# A nanobody against SAM-dependent methyltransferase 2

A loop tryptophan, flanked by other hydrophobic residues and lying near an arginine-rich patch, marks this site on SAM-dependent methyltransferase 2 from Maricaulaceae. The binder was a nanobody, numbered here sequentially along its chain. All structures and outcomes were computed, with no assay behind them.

Target sequence: MRTEVTEIDRFYRSVRGEAARAMVMRRLEALWPDVTGLDMLGYGFAAPYLEPFRETARRAVAFMPSTQGAIAWPDRHGERCASALGEETRLPFAEALFDRIIAVHALEEADDLQRLLRELWRVLAPEGRLVIVAAHRSGAWARVDATPFGHGRPFSRGQLSRLLGGALFEPVAWARALYAPPWPAFCGPRVSDMFESAGERLWPGFGGLILVEAIKHVGAVRPMTASVPIRRKALDAAPGAALSRNEPSRKLATKDKS

Starting nanobody: EVQLVESGGGLVQPGGSLRLSCAASGSISNINAMAWYRQAPGKGRELVAGITNKGETIYADSVKGRFTISRDNAKNTLYLQMNSLRPEDTAVYYCAFEVYDPEEDDFINYWGQGTLVTVSS

A model of the two together, with the target as the first chain:
């Protein structure tokens, strides 16, 4: 059962929730400095992370699974609602529609991770980018029930890499974020910034969140028209190939600030 | 299996000194960083001092100039020298080792059970 949407919304109104939003947004803005004219999807509870992109994106939609519930977003007088409610593994969108997907509070409490990721794959454009933000298994936020990031299953880099590979995604960038401890006293902007600078440099295992940017692995689905007869290579490469595609990770967005 | 054991806590008067030690049981490799944390009653666990495998150190502002972190790599032992102790330093002190796990391509943090430091007159 997913954490109720009102509990997650309340978290993002707190000093701890603002710390999480701010540290993730640093990485997102560096990854995607210009989203002008792009179609964007948020999956799970991603509205706080979509909000800064709304000014230049062509369209931003916040999809919330029915087991979580939904809230209106934006929640401002005179603005059209861009949130949607639906089944976790059956998105009400055409294939190849979105240029950017942000998944937050998406995986930790999912019933069927593989089908969820395959639906994200389906609605992502061929040249599109997915970012997953998840509770980091070694960090302190995963161990504290007081916040939504402490609910459900947290993830290591290896676990996410294998899940993405199985769903025909290829990870292309990684980061850890949110190094402040999960207590309000440490989550004001100045204190959390000090933890972020020191933690990212000195002990990345304490990052409370792990982020991965991934692309569609369409090479396994498109038979090679290039140098190899298509049938054997494509079939061999499809499932479980994620380990062979571990390219050098580039750090997400925070290195300019550390 | 790796276990961390802290020692050296106790009762001390304000202005006094204590030296904490943290030893790892068993053989441990791939240590990236080691740190001391503390937790006062009713409060969250906070970083006190850290040291990387390259010897870089960091200190909380509240302890700079009074506390010194150090390590003995040959023994995998972490130390905290605490001088000029104040009542607000009263807490349970925990050591933590950050270790890279190549199978998960990620880190594992090991924690000790903690040692109590009480500063009172």
């Amino acid at each position: 059962m997913r954490t109720e949407v009102t509990e997650i919304d309340r978290f993002y109104r707190s000093v701890r929730g603002e710390a999480a939003r701010a540290m993730v947004m640093r990485r997102l803005e560096a990854l995607w400095p210009d989203v002008t004219g792009l179609d964007m999807l948020g999956y799970g509870f991603a509205a706080p992370y979509l909000e800064p992109f709304r000014e230049t994106a062509r369209r931003a939609v916040a999809f919330m699974p029915s087991t979580q519930g939904a809230i209106a977003w934006p929640d401002r007088h005179g603005e059209r609602c861009a949130s949607a409610l639906g089944e976790e593994t059956r998105l009400p969108f055409a294939e190849a529609l979105f240029d950017r997907i942000i998944a937050v509070h998406a995986l930790e409490e999912a019933d069927d991770l593989q089908r969820l990721l395959r639906e994200l794959w389906r609605v992502l454009a061929p040249e599109g980018r997915l970012v997953i933000v998840a509770a980091h298994r070694s960090g302190a936020w995963a161990r504290v029930d007081a916040t939504p990031f402490g609910h459900g299953r947290p993830f290591s880099r290896g676990q996410l890499s294998r899940l993405l590979g199985g769903a025909l995604f290829e990870p292309v960038a990684w980061a850890r974020a949110l190094y402040a401890p999960p207590w309000p006293a440490f989550c004001g902007p100045r204190v959390s910034d000090m933890f972020e600078s020191a933690g990212e440099r000195l002990w990345p295992g304490f990052g409370g969140l792990i982020l991965v940017e991934a692309i569609k692995h369409v090479g396994a689905v498109r038979p090679m028209t290039a140098s190899v007869p298509i049938r054997r290579k494509a079939l061999d490469a499809a499932p479980g190939a994620a380990l062979s595609r571990n390219e050098p990770s580039r750090k997400l967005a925070t290195k300019d600030k550390s | 299996e790796v276990q961390l054991v802290e020692s050296g806590g106790g009762l001390v008067q304000p202005g006094g000194s204590l030296r904490l030690s943290c030893a790892a049981s068993g053989s441990i490799s791939n240590i990236n960083a080691m740190a001391w944390y503390r937790q006062a009653p009713g409060k969250g666990r906070e970083l006190v001092a850290g040291i990387t495998n390259k010897g870089e150190t960091i200190y909380a502002d509240s302890v700079k100039g009074r506390f010194t972190i150090s390590r003995d790599n040959a023994k995998n032992t972490l130390y905290l020298q605490m001088n000029s102790l104040r009542p607000e330093d009263t807490a349970v002190y925990y050591c933590a080792f950050e270790v890279y796990d190549p199978e998960e391509d990620d880190f594992i943090n090991y924690w000790g059970q903690g040692t109590l430091v009480t500063v009172s007159s």

In the starting model, the binder's A33, I58 and E98 lay against the target's W203, while its acidic CDR3 reached toward the target's arginines. Each step edited the best design so far, called the reference, and was compared with it.

## Contacts across the three CDRs

Step 1 combined Y100E, I108Y and N109P in CDR3, and predicted binding was judged far worse. Y100 had made no steady contact and I108 had only grazed the target's S138, but N109 had hydrogen-bonded to the S138 backbone and rested on F206. Proline cannot donate such a bond, which may have mattered, although the variant had no reliable pose to inspect.

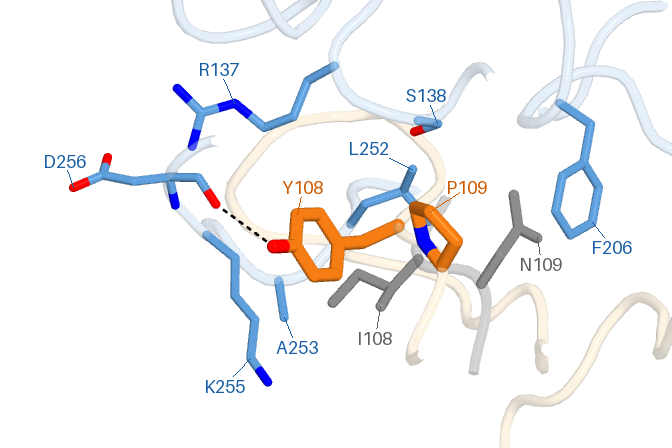
N109P and I108Y near the target's R137, S138 and F206, with old side chains gray, new ones orange and target residues blue. Here and below, any dashes link polar atoms that lie close in one sampled model; some don't hold up in repeat predictions, and the text doesn't count them.

Step 2, with N32I, G50E and E104L, gave a much weaker predicted binder. N32 in CDR1 had bonded to the backbone of the target's L202, and G50 in CDR2 had brushed W203. E104 in CDR3 had formed salt bridges with R137 and R162 and a hydrogen bond with S156. Leucine could supply none of these, but the edits were not separated and no dependable pose emerged.

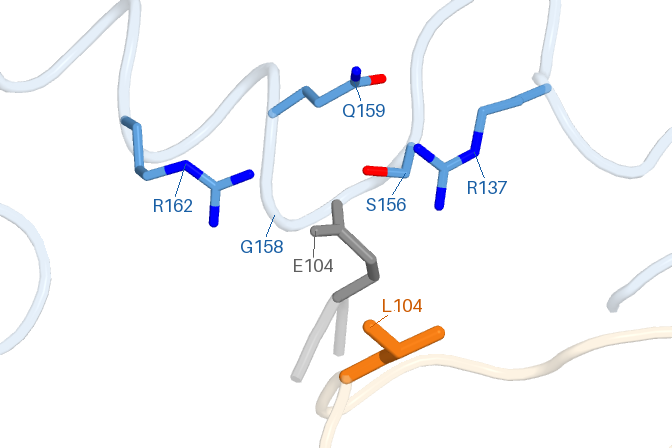
E104L, laid onto the reference pose, beside the target's R137, S156 and R162.

Step 3 introduced I58M, E103K and F107L, and the modelled grip loosened sharply. I58 in CDR2 had leaned on the target's W203, and F107 in CDR3 on R176, P204 and G205. Losing the flat ring could have hurt, as could placing lysine near R162, which E103 had skimmed. The variant's placement was too uncertain to say.

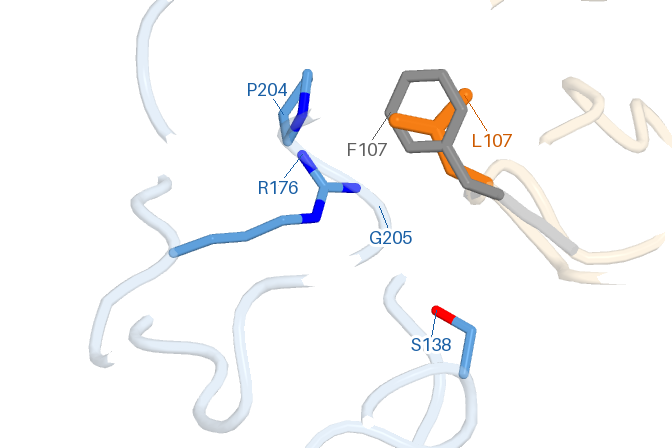
F107L beside the target's R176, P204 and G205.

## The acidic residues of CDR3

With E98R, D105H and F107S in step 4, predicted affinity fell steeply. E98 had hydrogen-bonded to the backbone of the target's G205 and F206, and D105 had paired with R157. The edits removed negative charge along with the F107 ring. Any of them might have contributed, and no trustworthy pose remained.

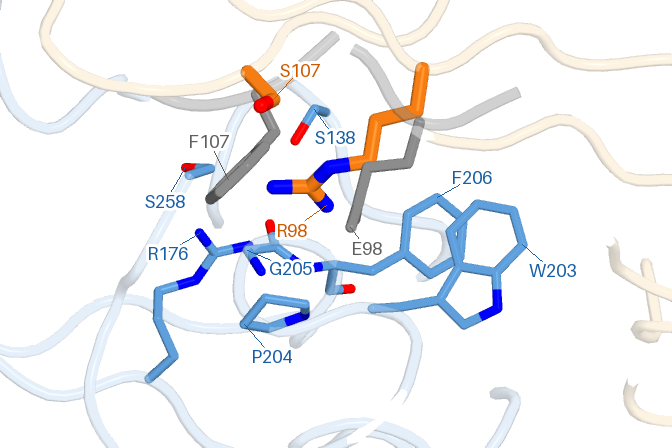
E98R and F107S near the target's R176, W203, G205 and F206.

Step 5 made I58D, E98M and E104D, and was dropped for worse predicted binding. It put a charge where I58 had met the target's W203, removed the E98 carboxylate, and shortened the acid that had reached R137 and R162. With the pose unresolved, these possible costs could not be ranked.

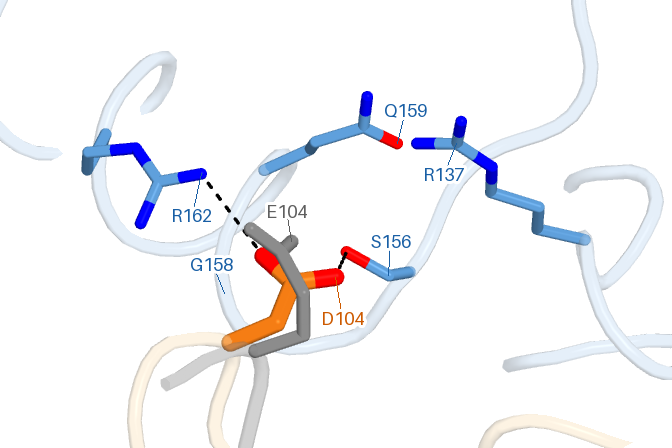
E104D beside the target's R137, S156 and R162.

In step 6, A96S, D106E and I108T together hindered predicted binding. A96 and I108 had only marginal contacts, with the target's F206 and S138 respectively. D106 had hydrogen-bonded to H136 and the R157 backbone and formed a salt bridge with R176. That made its lengthening the likeliest cause, though the variant could not be placed with confidence.

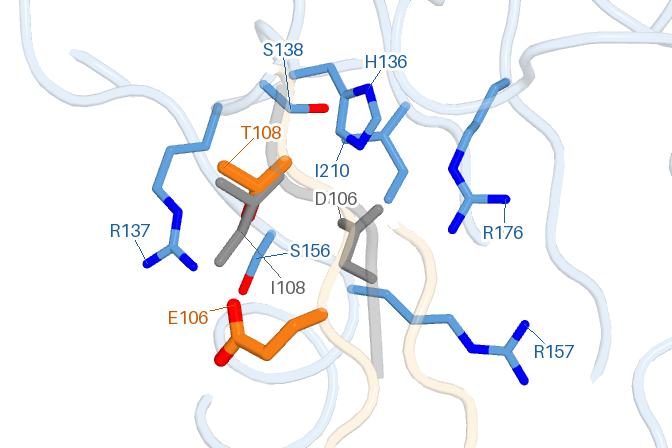
D106E and I108T, laid onto the reference pose, near the target's H136, S138, R157 and R176.

## CDR1 and the target's W203

Step 7 made the single edit A35I in CDR1, and predicted binding was judged better. Alanine had made no steady contact, whereas isoleucine reached the target's W203 and F206. The binder's E98 also settled against F206. The larger nonpolar side chain probably filled spare room beside the aromatic rings, and this variant became the reference.

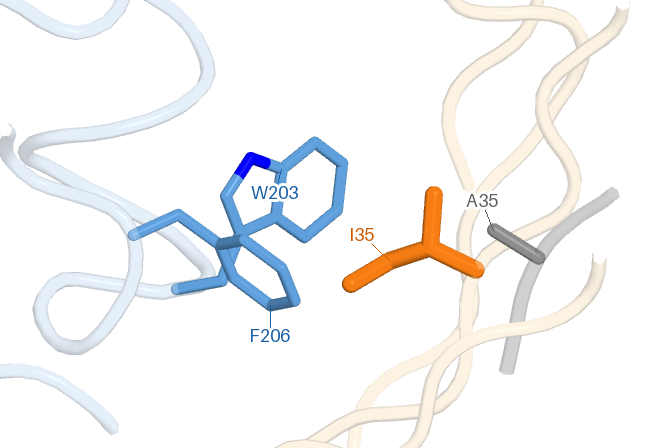
A35I beside the target's W203 and F206.

## CDR3 along the target's S138 and R157

Step 8, with Y100E, D105Y and N109H, produced a stronger predicted binder. E100, like the tyrosine before it, had no steady contact. Y105 gave up the salt bridge to the target's R157 but still lay against that residue, touched A237 and made a backbone hydrogen bond to R176. H109 kept the bond to the S138 backbone and lost one to G205, while nestling against S138, G205 and F206.

Elsewhere, the binder's E98 and D106 lost packing against G205 and R157, respectively. Broader ring contacts may have outweighed these losses, but no edit could be credited alone. All were carried forward.

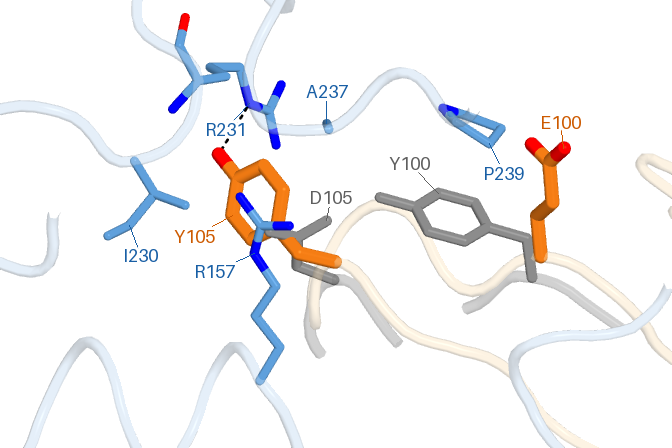
D105Y and Y100E, with the target's R157, I230, R231 and A237.

Step 9 made H109P alone, and the modelled grip loosened greatly, leaving no reliable pose. Asparagine and histidine had both bonded to the backbone of the target's S138. Proline lacks a hydrogen-bond donor and restricts the chain, so it probably broke that link or distorted CDR3. The same edit could have been enough to explain step 1.

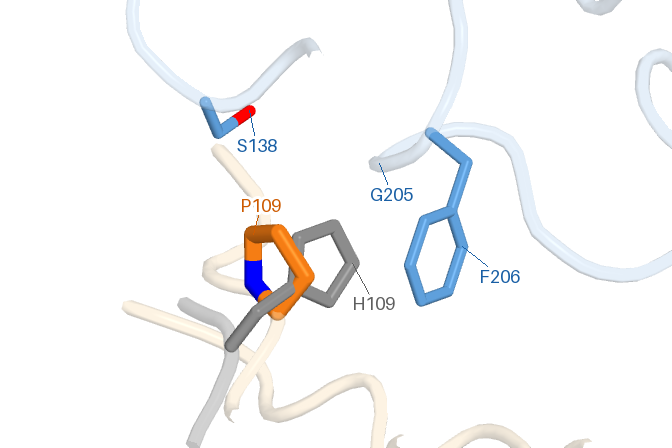
H109P beside the target's S138, G205 and F206.

With G50P, E103V and F107A in step 10, predicted affinity dropped heavily. G50 and E103 had scarcely met the target's W203 and R162, although proline could have strained the start of CDR2. Alanine removed the ring that had covered R176, P204 and G205. The pose was uncertain and the causes stayed entangled.

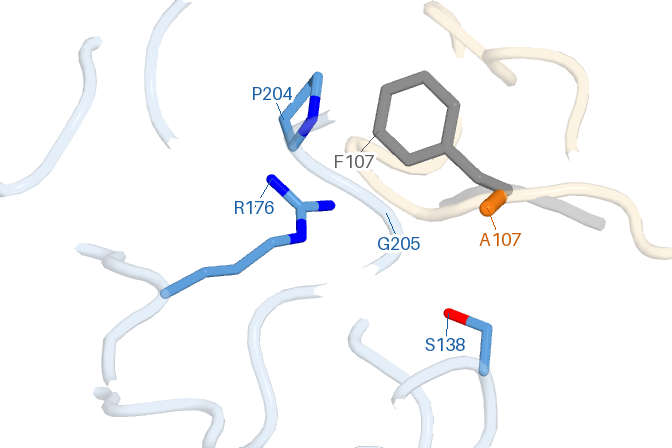
F107A beside the target's R176, P204 and G205.

## CDR2 and the hydrophobic patch

Step 11 combined E56Y, I58L and Y105H, and was kept for better predicted binding. The pose shifted. In CDR2, E56 had formed a salt bridge with the target's R201 and touched L202, whereas Y56 lay against W203. Position 58 moved from A198, L202 and W203 to a nonpolar cluster of P181, W183, F195 and F206. H105 retained only the packing against R157.

In the binder's framework, Y37 gained the target's R143, L47 gained W183 and F206, and E46 left F186. N32 lost its bond to L202, and I35 lost F206. Better burial of hydrophobic surface may explain the net gain, which belonged to the edits as a group. This became the reference.

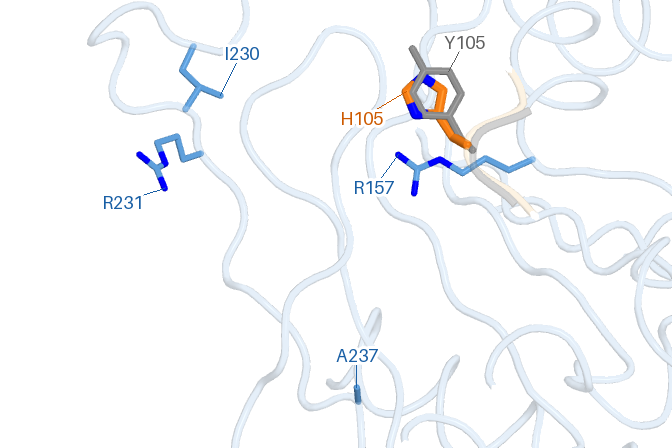
Y105H, with the target's R157, I230, R231 and A237.

In step 12, Y56S, E98V and H109L severely hindered predicted binding. Y56 had rested on the target's W203, E98 had by now hydrogen-bonded to it, and H109 had bonded to the S138 backbone. Serine offers little packing surface, and valine and leucine have no polar groups in their side chains. Each loss was plausible, but there was no firm pose to check.

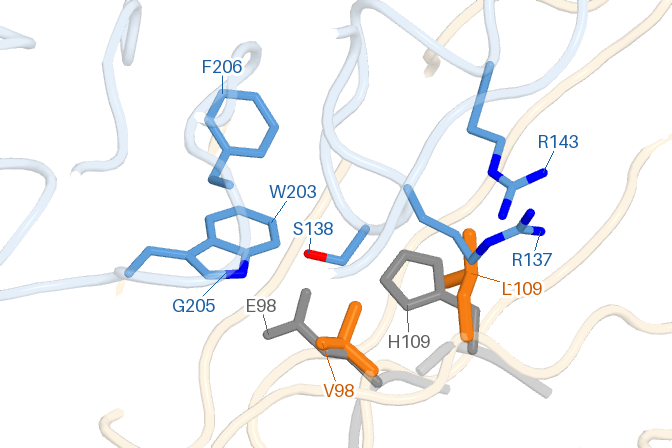
H109L and E98V, laid onto the reference pose, near the target's S138, W203 and F206.

## CDR3 from the target's R162 to P204

Step 13 introduced N32D, I51V and E104H, and predicted binding was judged far worse, with the pose in doubt. N32 and I51 had only grazed the target's W203. E104 had paired with R162 and hydrogen-bonded to S156, G158 and Q159. Histidine, leucine and aspartate at this position all appeared in poorer variants, suggesting that both charge and reach mattered, though none was tested alone.

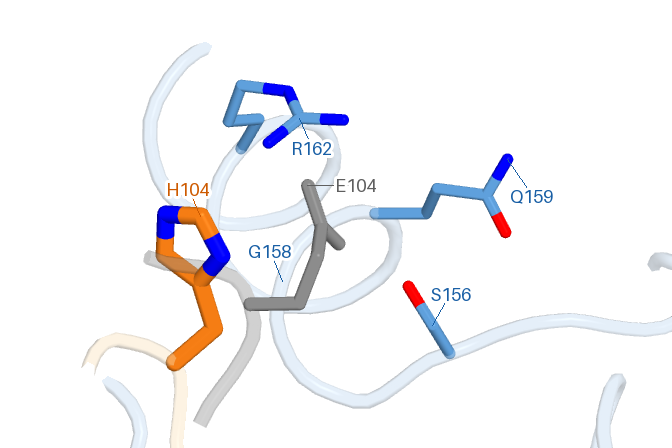
E104H beside the target's S156, G158, Q159 and R162.

Step 14 made D106E alone and gave a far weaker predicted binder, without a dependable pose. D106 had fitted against the target's H136, S156 and R157, bonding to H136 and the R157 backbone. Since the charge was unchanged, the extra methylene probably pushed the carboxylate out of position. This supported the reading of step 6.

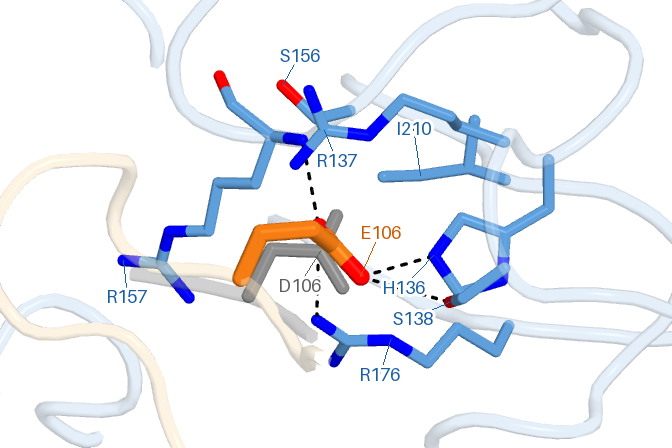
D106E beside the target's H136, S156 and R157.

Step 15 combined T52M, Y56M and F107M, and the modelled grip loosened drastically. T52 and Y56 had lain against the target's W203, and F107 against P204 and G205. Flexible methionines may have matched these surfaces less well than a compact threonine and flat rings, but no convincing pose was available to show it.

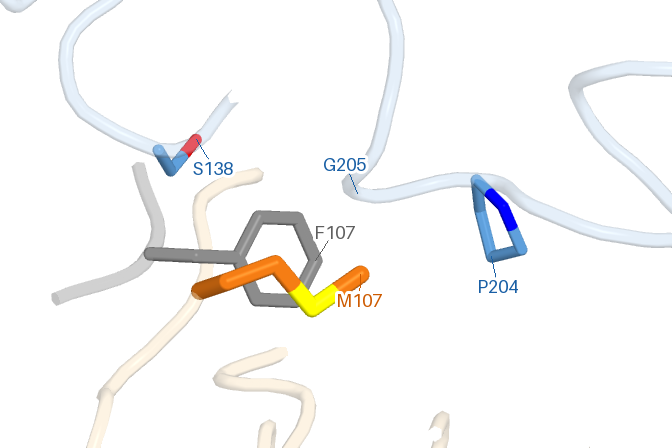
F107M beside the target's S138, P204 and G205.

## What the target wants from a binder

The best design came from step 11 and differed from the start by A35I, E56Y, I58L, Y100E, D105H and N109H. Its predicted binding was far better than that of the starting nanobody, and its interface was modelled with confidence.

Final nanobody: EVQLVESGGGLVQPGGSLRLSCAASGSISNINAMIWYRQAPGKGRELVAGITNKGYTLYADSVKGRFTISRDNAKNTLYLQMNSLRPEDTAVYYCAFEVEDPEEHDFIHYWGQGTLVTVSS

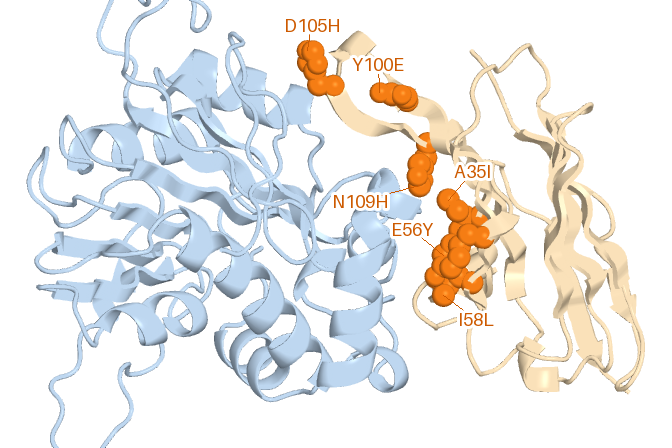
The final complex, with the target pale blue, the binder pale orange and side chains that differ from the start as orange spheres.

The predictions favored close packing around the target's W203, supplied by the binder's A33, I35, T52 and Y56, with a hydrogen bond from E98. Isoleucine at 35 was the only gain isolated by a single edit. The neighboring patch around W183 and F206 suited the nonpolar L47 and L58, while Y37 and W111 lay against R143.

In CDR3, the predictions favored a short acid at 106 for the target's H136 and R157, and a hydrogen-bond donor at 109 for the S138 backbone. Less directly, they supported glutamate at 104 for R162 and phenylalanine at 107 over P204 and G205. Position 105 accepted tyrosine or histidine against R157 without a salt bridge.

The clearest edits to avoid were proline at 109 and glutamate at 106, each predicted to be very costly on its own. Replacing E98, E104 or F107 also always accompanied poorer predicted binding, though only in combination with other edits.